The target is an HD domain-containing protein from Amycolatopsis.

Target sequence: MAAPLFSPDEAELLVGAALLHDIGYSPELIDTGFHPIDGARYLRETGAPTRLVNLVAHHSCAYREAELRGLTGELAAFPAEVTPIRDALWWADMTTTPDGEMTTVDQRISEVQARYGPADLVTAFIRQAQGELVGAVERTEQHLQAAGIAHA

Starting binder sequence: MSDRSIFEIIKEVVARFADSDDGDFSEFVLEQMLPALLKLMRRLNGKSSDDEASSSAKLLWYILSLMFEKLPKHGKHANLRKRIAELLE

Co-folded model of the target and the binder:
């Protein structure tokens, strides 16, 4: 029988982070204009658990994009973690399409680059973050396979 | 001022979403994260018992049900809406 990858508390944290990571796009929450920071600021103000706040702030290699946007000082208010939960959050973001179809991280990266074009800040961010994003995805998929959880 | 539960935070965010005129937040969350959440849910619960895994699944189903009611039956989100309906059954 396959063991769960995460404890119930960790799974709840990951689900919460996945549900809430993009709330900073809400016009009511815009502050810096960078949704990982804007979402994290709101969640901290509401009293959310510190790990949830920090996972939202750093989702999908946000520190690389913060550097390009000149927001590293603002992001520094939220400590990063390097953990299997972080990797799983990045994996969830990078291996699905908006329509809910499975994709690979390589296809997702190519799609973002094609959508934004070679000169866009988002394309530059993805190029710089690619190794870290791929690493998080590969580690998560290896952990799922080792735990005996089938890929769907 | 101690940490609030993740369930309480999710309920507060959903309530704020329900008060908003901005549909882009719910559409973006559903477009970008729902398939990943469903994949995580299946993989993280594994062989669930009737207790803890059921509690986590119930929270997710509650949130999905609220979001489903706000999605239009037709338009660009129709496929995602249909997938949610299948999972809620």
């Amino acid at each position: 029988m396959a063991a769960p990858l995460f404890s119930p508390d960790e799974a709840e944290l990951l689900v919460g982070a996945a549900l809430l990571h993009d709330i900073g796009y809400s016009p009511e929450l815009i502050d810096t204009g960078f949704h990982p920071i804007d979402g994290a600021r709101y969640l901290r103000e509401t009293g959310a658990p510190t790990r949830l706040v920090n996972l939202v702030a750093h989702h999908s290699c946000a520190y690389r994009e913060a550097e390009l946007r000149g927001l590293t000082g603002e992001l520094a208010a939220f400590p990063a973690e390097v953990t299997p939960i972080r990797d799983a959050l990045w994996w969830a973001d990078m291996t699905t399409t908006p329509d809910g179809e499975m994709t690979t991280v390589d296809q997702r990266i190519s799609e973002v680059q094609a959508r934004y074009g070679p000169a866009d800040l988002v394309t530059a961010f993805i190029r710089q973050a690619q190794g870290e994003l791929v690493g998080a995805v590969e580690r998560t998929e290896q952990h799922l396979q080792a735990a005996g959880i089938a890929h769907a | 001022m101690s940490d609030r539960s993740i369930f309480e935070i999710i309920k507060e965010v959903v309530a704020r979403f329900a008060d908003s005129d901005d549909g882009d937040f719910s559409e973006f969350v559903l477009e970008q994260m729902l398939p990943a959440l469903l994949k995580l849910m299946r993989r993280l619960n594994g062989k669930s018992s009737d207790d803890e895994a059921s509690s986590s699944a119930k929270l997710l189903w509650y949130i999905l049900s609220l979001m489903f009611e706000k999605l239009p039956k037709h338009g660009k989100h129709a496929n995602l809406r249909k997938r949610i309906a299948e999972l809620l059954e």

Nothing here has been tested at the bench: the structures and all effects on binding are a model's predictions.

Step 1 applies R4S+L40F to the starting binder, and predicted binding is weaker. The binder loses a positive charge in its N-terminal loop and gains an aromatic ring in helix 2. Neither version can be placed reliably on the target, so contacts cannot explain the drop. The starting sequence remains the baseline, the best design so far.

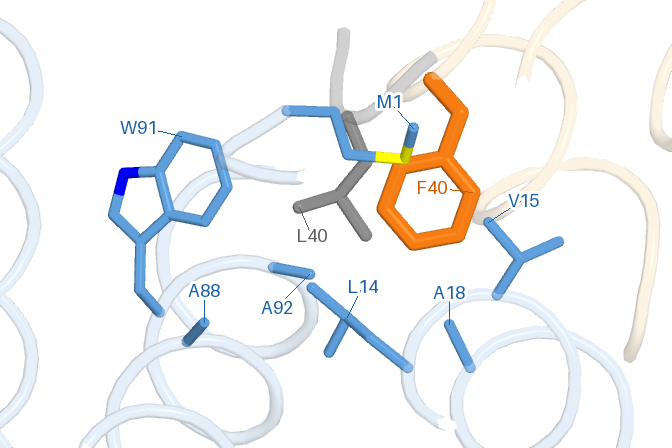
L40F with target L14, V15, A18 and W91, showing the old side chain in gray, the new one in orange and target residues in blue. Dashes in these pictures mark polar contacts in a single prediction; only those that persist from model to model count as bonds in the text.

Step 2, P35G+A53F+I63S, makes the modelled interaction stronger, and the binder now takes up a definite position. G35 in helix 2 grazes target T96 and G100. In helix 3, S63 just reaches target L19, and F53 has no consistent partner. These faint contacts explain little. Removing a proline may let helix 2 form more regularly, but that mutation is not tested alone. All three enter the baseline.

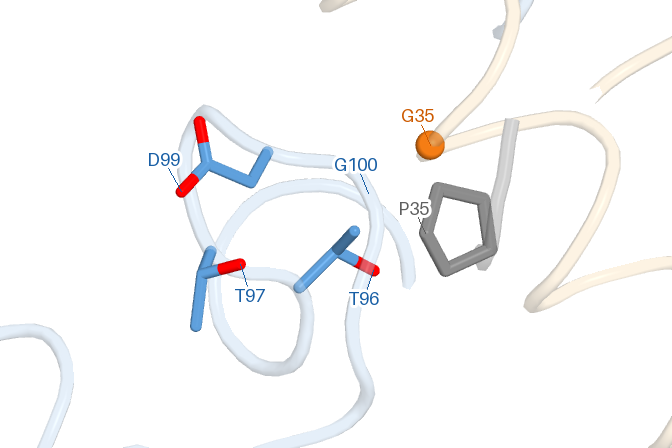
P35G beside target T96, T97, D99 and G100.

With I10P+S20G in step 3, the design is far less likely to bind, by the model. In the baseline, I10 of helix 1 rests against target L19, and loop residue S20 hydrogen-bonds to target E28. The variant no longer docks convincingly. Proline tends to break helices and glycine has no hydroxyl to offer, so either could be responsible. Both are discarded.

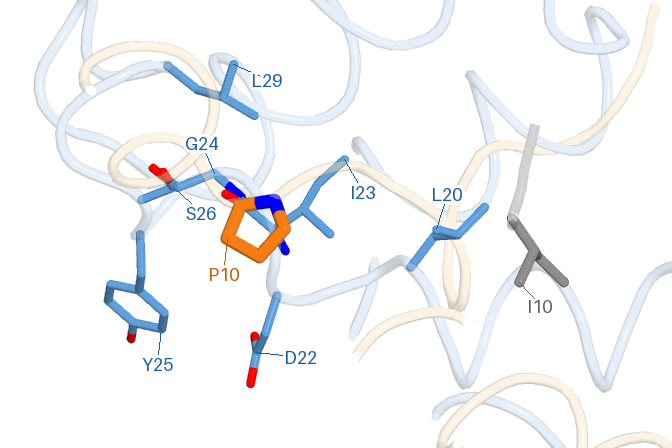
I10P, with the variant laid onto the earlier design's pose, near target L20, I23 and L29.

Step 4 is I9V+F17V, and predicted binding stays about the same. Both mutations shrink hydrophobic residues in helix 1. Position 9 keeps target A48 but loses T46, while position 17 gives up target I23, S26 and L29. Binder V29 also loses target I23. The contacts do not explain why this costs so little, and the baseline stays as it is.

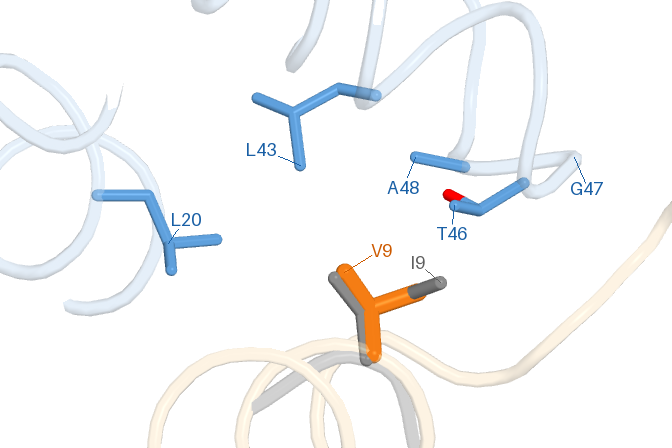
I9V among target L20, L43, T46 and A48.

The three mutations of step 5, M33Q+L44E+L60Y, weaken the modelled interaction. Beforehand, M33 in helix 2 lies against target L19, L60 in helix 3 meets target V15, and loop residue L44 has no regular contact. Afterwards the binder's placement is uncertain. Bringing polar groups to two hydrophobic contacts is a plausible cause, though their effects cannot be separated. None is kept.

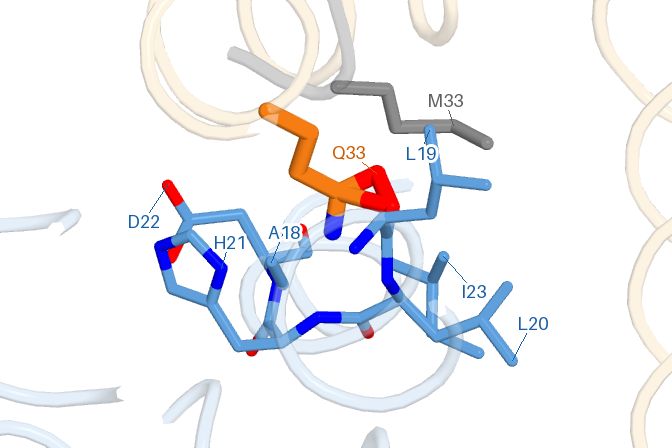
M33Q alongside the target stretch from A18 to I23.

Step 6 brings K39L+S48Y, and predicted binding is stronger. In helix 2, K39 contacts target W91, A92 and T95, with a hydrogen bond to T95. Leucine gives up that bond and sits against target W91, A92 and T96, probably a better match for a largely nonpolar patch. In the loop, Y48 reaches target L5 where serine had no stable partner.

The neighbours adjust too: binder L38 meets target G100, binder L40 meets target W91, and binder R43 forms a salt bridge with target E141, while binder I9 loses target T46. Both mutations carry forward.

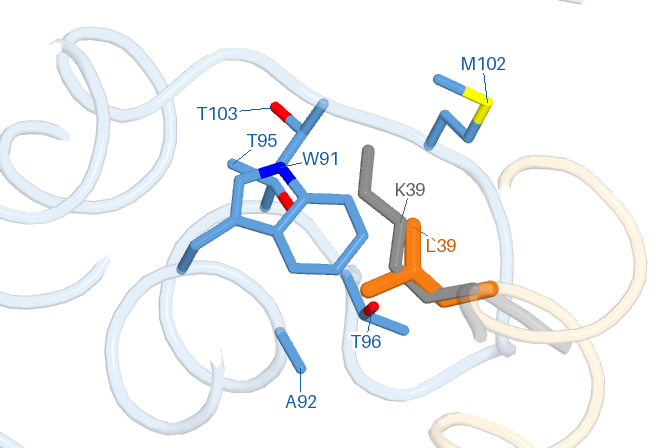
K39L with target W91, A92, T95, T96 and M102.

In step 7, R16M+A36S makes the design more likely to bind, by the model. Position 16 in helix 1 trades a salt bridge to target E28 and a hydrogen bond to target Y42 for nonpolar contact with target L29 and Y42. In helix 2, A36 touches target A18 and L19; serine stays against A18 and hydrogen-bonds to its backbone, adding a polar link with little extra bulk. Binder I10 gains target L20, and binder R83 loses its bond to the backbone of target D99. Either mutation could supply the benefit, and both join the baseline.

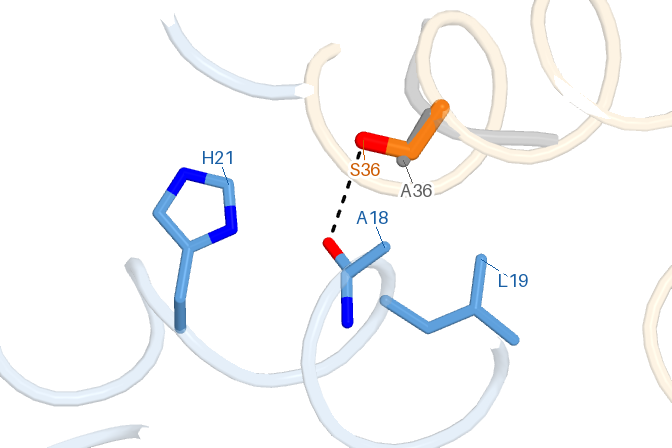
A36S next to target A18, L19 and H21.

Step 8 tries R4K+R42F+S63A, and the modelled interaction gets much weaker. K4 preserves the loop's hydrogen bonds to the backbone of target T46 and G47, and A63 settles more fully against target L19. F42 in helix 2, however, loses arginine's bond to the backbone of target G100 and finds no replacement. Binder S36 also loses its bond to target A18, and binder E31 ends up near the like-charged target D99. These polar penalties may outweigh the added packing. The set is dropped.

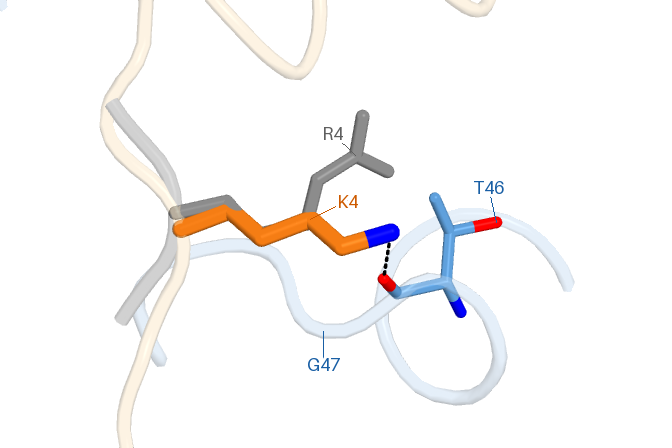
R4K beside target T46 and G47.

For S36L+E52Y, step 9, predicted binding is far weaker. L36 contacts target A18, H21, A92 and T96, but its side chain cannot make serine's hydrogen bond. Position 52 in helix 3 moves from target P4 to S7 and A11, and binder L40 loses target W91. Leucine may be too large for a site that accepts alanine and serine, though the tyrosine could also contribute. Neither is retained.

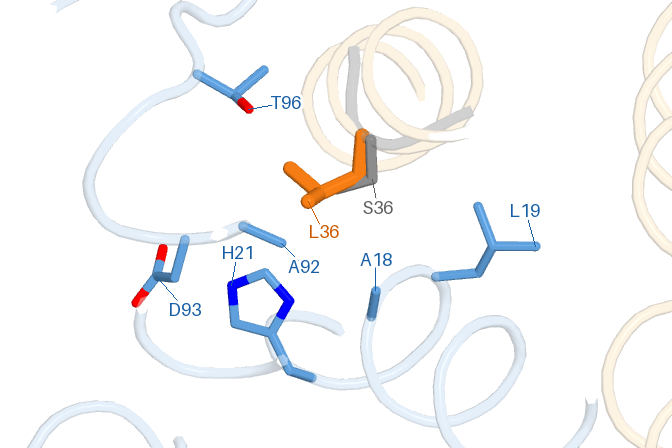
S36L amid target A18, H21, A92 and T96.

Step 10, L39M+L59K, leaves the design much less likely to bind, by the model. L39 touches target W91, A92, T96 and M102, whereas methionine keeps only T96. In helix 3, K59 loses leucine's contacts with target E12 and V15, even though its charge might seem to suit E12. Binder L40 also leaves target W91. A new salt bridge from binder R42 to target E101 and a contact from binder Y48 to target P4 apparently cannot make up for the lost packing. The baseline stands.

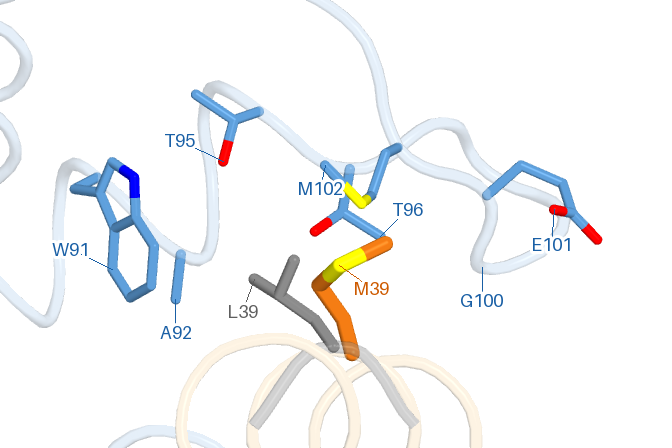
L39M with target W91, A92, T96 and M102.

R4P+Q32E+E52D comes in step 11, and the modelled interaction weakens sharply. Q32 in helix 2 hydrogen-bonds to target H21. Glutamate loses that bond and puts a negative charge near target D22 and D93, where repulsion is likely. P4 still touches target G47 but loses the loop's hydrogen bonds, and D52 only brushes target P8. Binder D22 loses target P27, and binder L39 loses target W91. The damage may have several sources, and all three mutations are set aside.

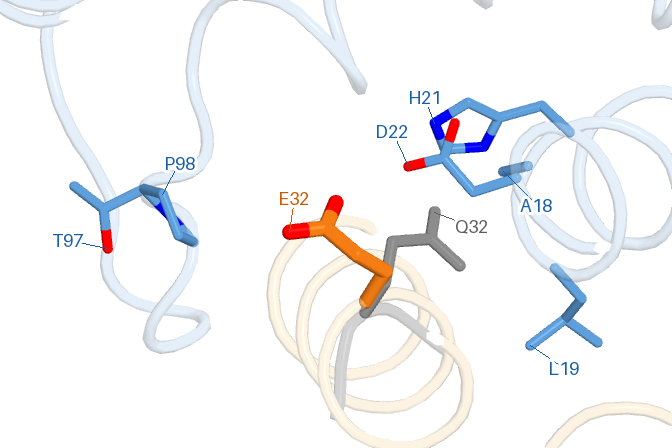
Q32E near target A18, H21, D22 and P98.

Step 12 introduces E31T+K47P, giving stronger predicted binding. E31 in helix 2 only skims target P98, while threonine rests against target D99. A neutral residue plausibly suits that acidic neighbour better. P47 gives up lysine's contact with target I149 and might help by stiffening the loop, though the contacts cannot show this. Binder R43 loses target M102. The pair becomes part of the baseline.

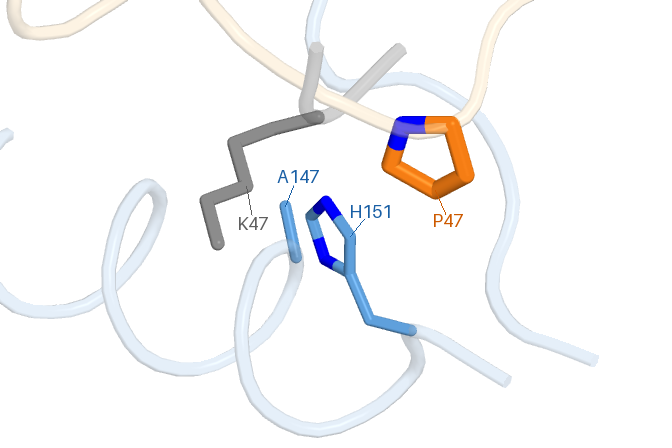
K47P, with the old binder laid onto the new pose, near target A147 and H151.

After V29L+L44F in step 13, the design is less likely to bind, by the model. Position 29 in helix 2 shifts from hydrophobic target I23 to polar D22 and S26, probably a poorer setting for leucine. L44 makes only glancing contact with target L14 and L144, whereas phenylalanine engages both, along with target L5, F6 and W91. Binder M16 loses target Y42. Despite the broader contact at position 44, the pair is not adopted.

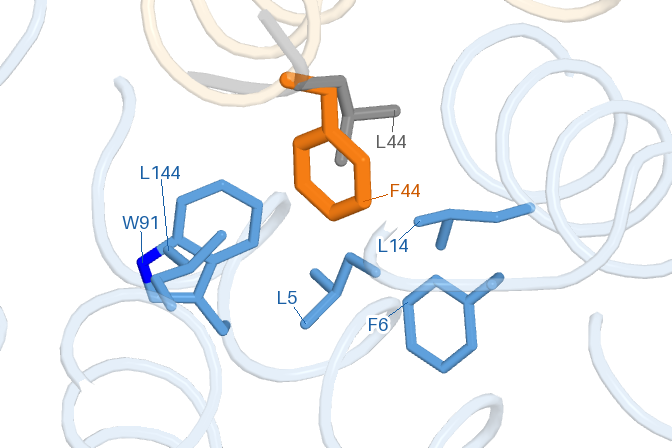
L44F among target L5, F6, L14, W91 and L144.

Step 14 makes two alanine mutations, F28A+E52A, and predicted binding is weaker. F28 in helix 2 lies against target Y25 and P98, both good partners for an aromatic ring, and alanine reaches neither. E52 has no lasting contact in this baseline, while A52 touches target P8. The missing ring seems the likelier cause, and neither mutation stays.

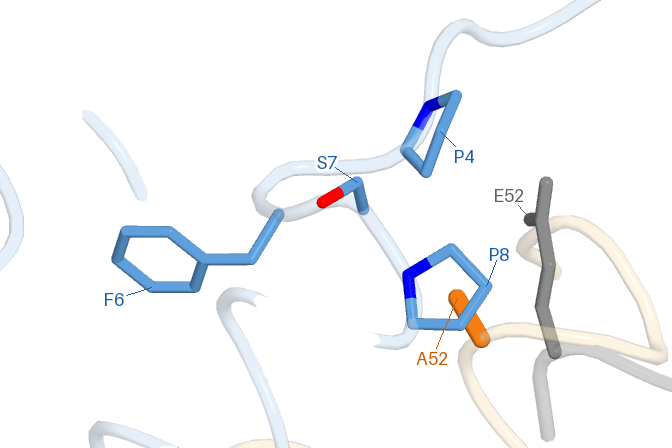
E52A beside target P4, F6, S7 and P8.

With M1R+F25A in step 15, the modelled interaction is essentially unchanged. Binder residue 1 makes no persistent contact in either form. In helix 2, F25 touches target Y25 and P27, and alanine retains P27 alone, which suggests this ring is dispensable. The baseline keeps M1 and F25.

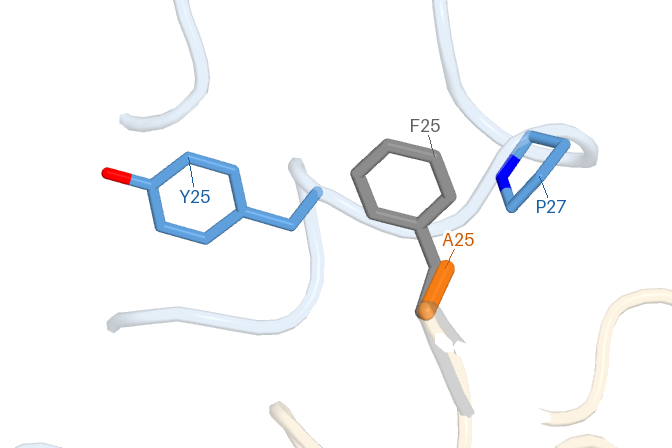
F25A next to target Y25 and P27.

Step 16 is I10Y+E52L, and predicted binding is much weaker. Position 10 switches from target L20 to L19, and L52 picks up target P8. Farther away, binder D22 loses target P27, binder R42 loses target M102, and binder L40 moves from target W91 to L14. Such scattered changes suggest that the binder shifts, perhaps to accommodate the bulky tyrosine. Both mutations are left out.

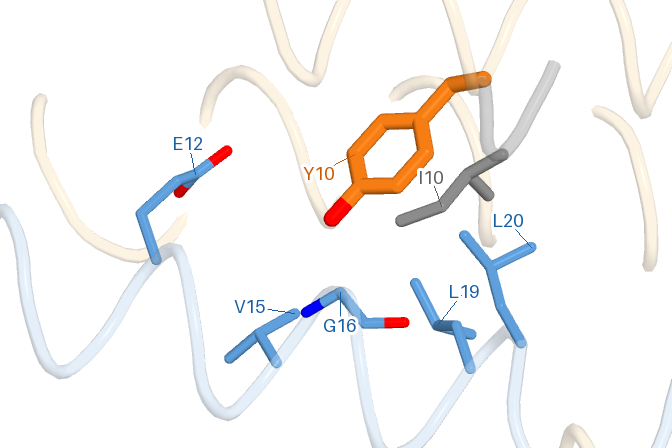
I10Y with target E12, V15, G16, L19 and L20.

V29Y+M33I, in step 17, makes the design far less likely to bind, by the model. Y29 keeps target I23, adds target D22 and hydrogen-bonds to the backbone of target L19. I33 keeps target L19 and adds H21. Although other contacts appear too, binder S36 loses its bond to target A18, binder M16 loses target Y42, and binder D22 loses target P27. Extra bulk at 29 or branching at 33 may unseat helix 2. The baseline is retained.

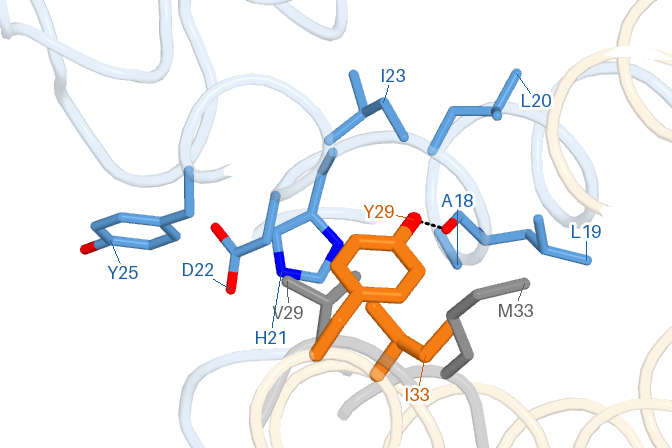
V29Y+M33I alongside target L19, H21, D22 and I23.

Step 18 tests F28W+L39K, and the modelled interaction gets far weaker. W28 holds target Y25 but loses P98. K39 restores the hydrogen bond to target T95 and still touches W91 and A92, but gives up target T96 and M102. Binder S36 loses its bond to target A18, and binder V29 and D22 lose target I23 and P27, respectively. This fits a preference for leucine at 39, although the tryptophan may share the blame. Neither carries forward.

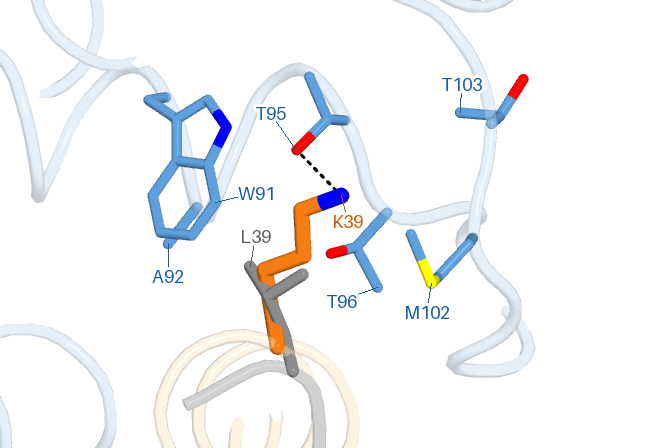
L39K with target W91, A92, T95, T96 and M102.

The best design overall is the baseline from step 12, carrying R16M+E31T+P35G+A36S+K39L+K47P+S48Y+A53F+I63S. Its predicted binding is far stronger than that of the start, and its interface is modelled with confidence.

Final binder sequence: MSDRSIFEIIKEVVAMFADSDDGDFSEFVLTQMLGSLLLLMRRLNGPYSDDEFSSSAKLLWYSLSLMFEKLPKHGKHANLRKRIAELLE

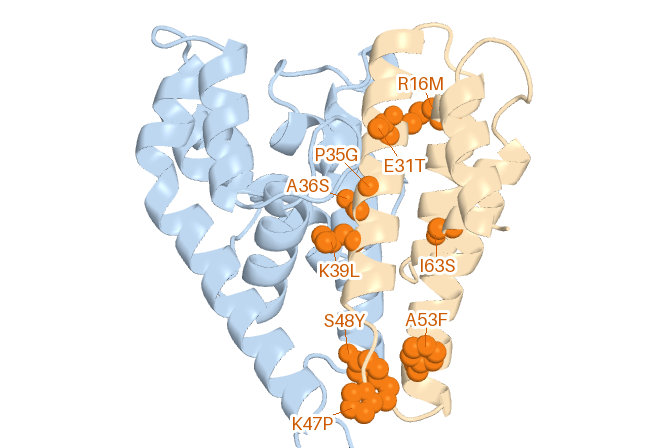
The whole final complex, with the target in pale blue, the binder in pale orange and side chains that differ from the start as orange spheres.

The predictions favor a binder whose helix 2 carries the centre of the interface, though every step changes several residues, so preferences at single positions are inferences. Two neutral polar residues supply hydrogen bonds: binder Q32 to target H21, and both Q32 and the small S36 to the backbone of target A18. Around them, the model prefers phenylalanine at 28 against target Y25 and P98, compact valine at 29 against target I23, methionine at 33 against target L19, and leucines at 39 and 40 against target W91. Near the target's acidic residues, neutral binder T31 sits by target D99, while binder R43 and R83 form salt bridges with target E141 and E101.

On the flanks, the favored side chains are mostly medium-sized and hydrophobic: binder I10 on target L20, M16 on target L29 and Y42, and L59 and L60 on target V15. Binder R4 and S20 add hydrogen bonds from the loops, while the rings at 17 and 25 appear optional.

The predictions argue against proline at helical positions 10 and 35, negative charge at 31 or 32, lysine at 39 or 59, and larger side chains at 10, 29 or 36. They favor residues that fit while preserving their neighbours' interactions, since several variants gain local contacts and still have weaker predicted binding.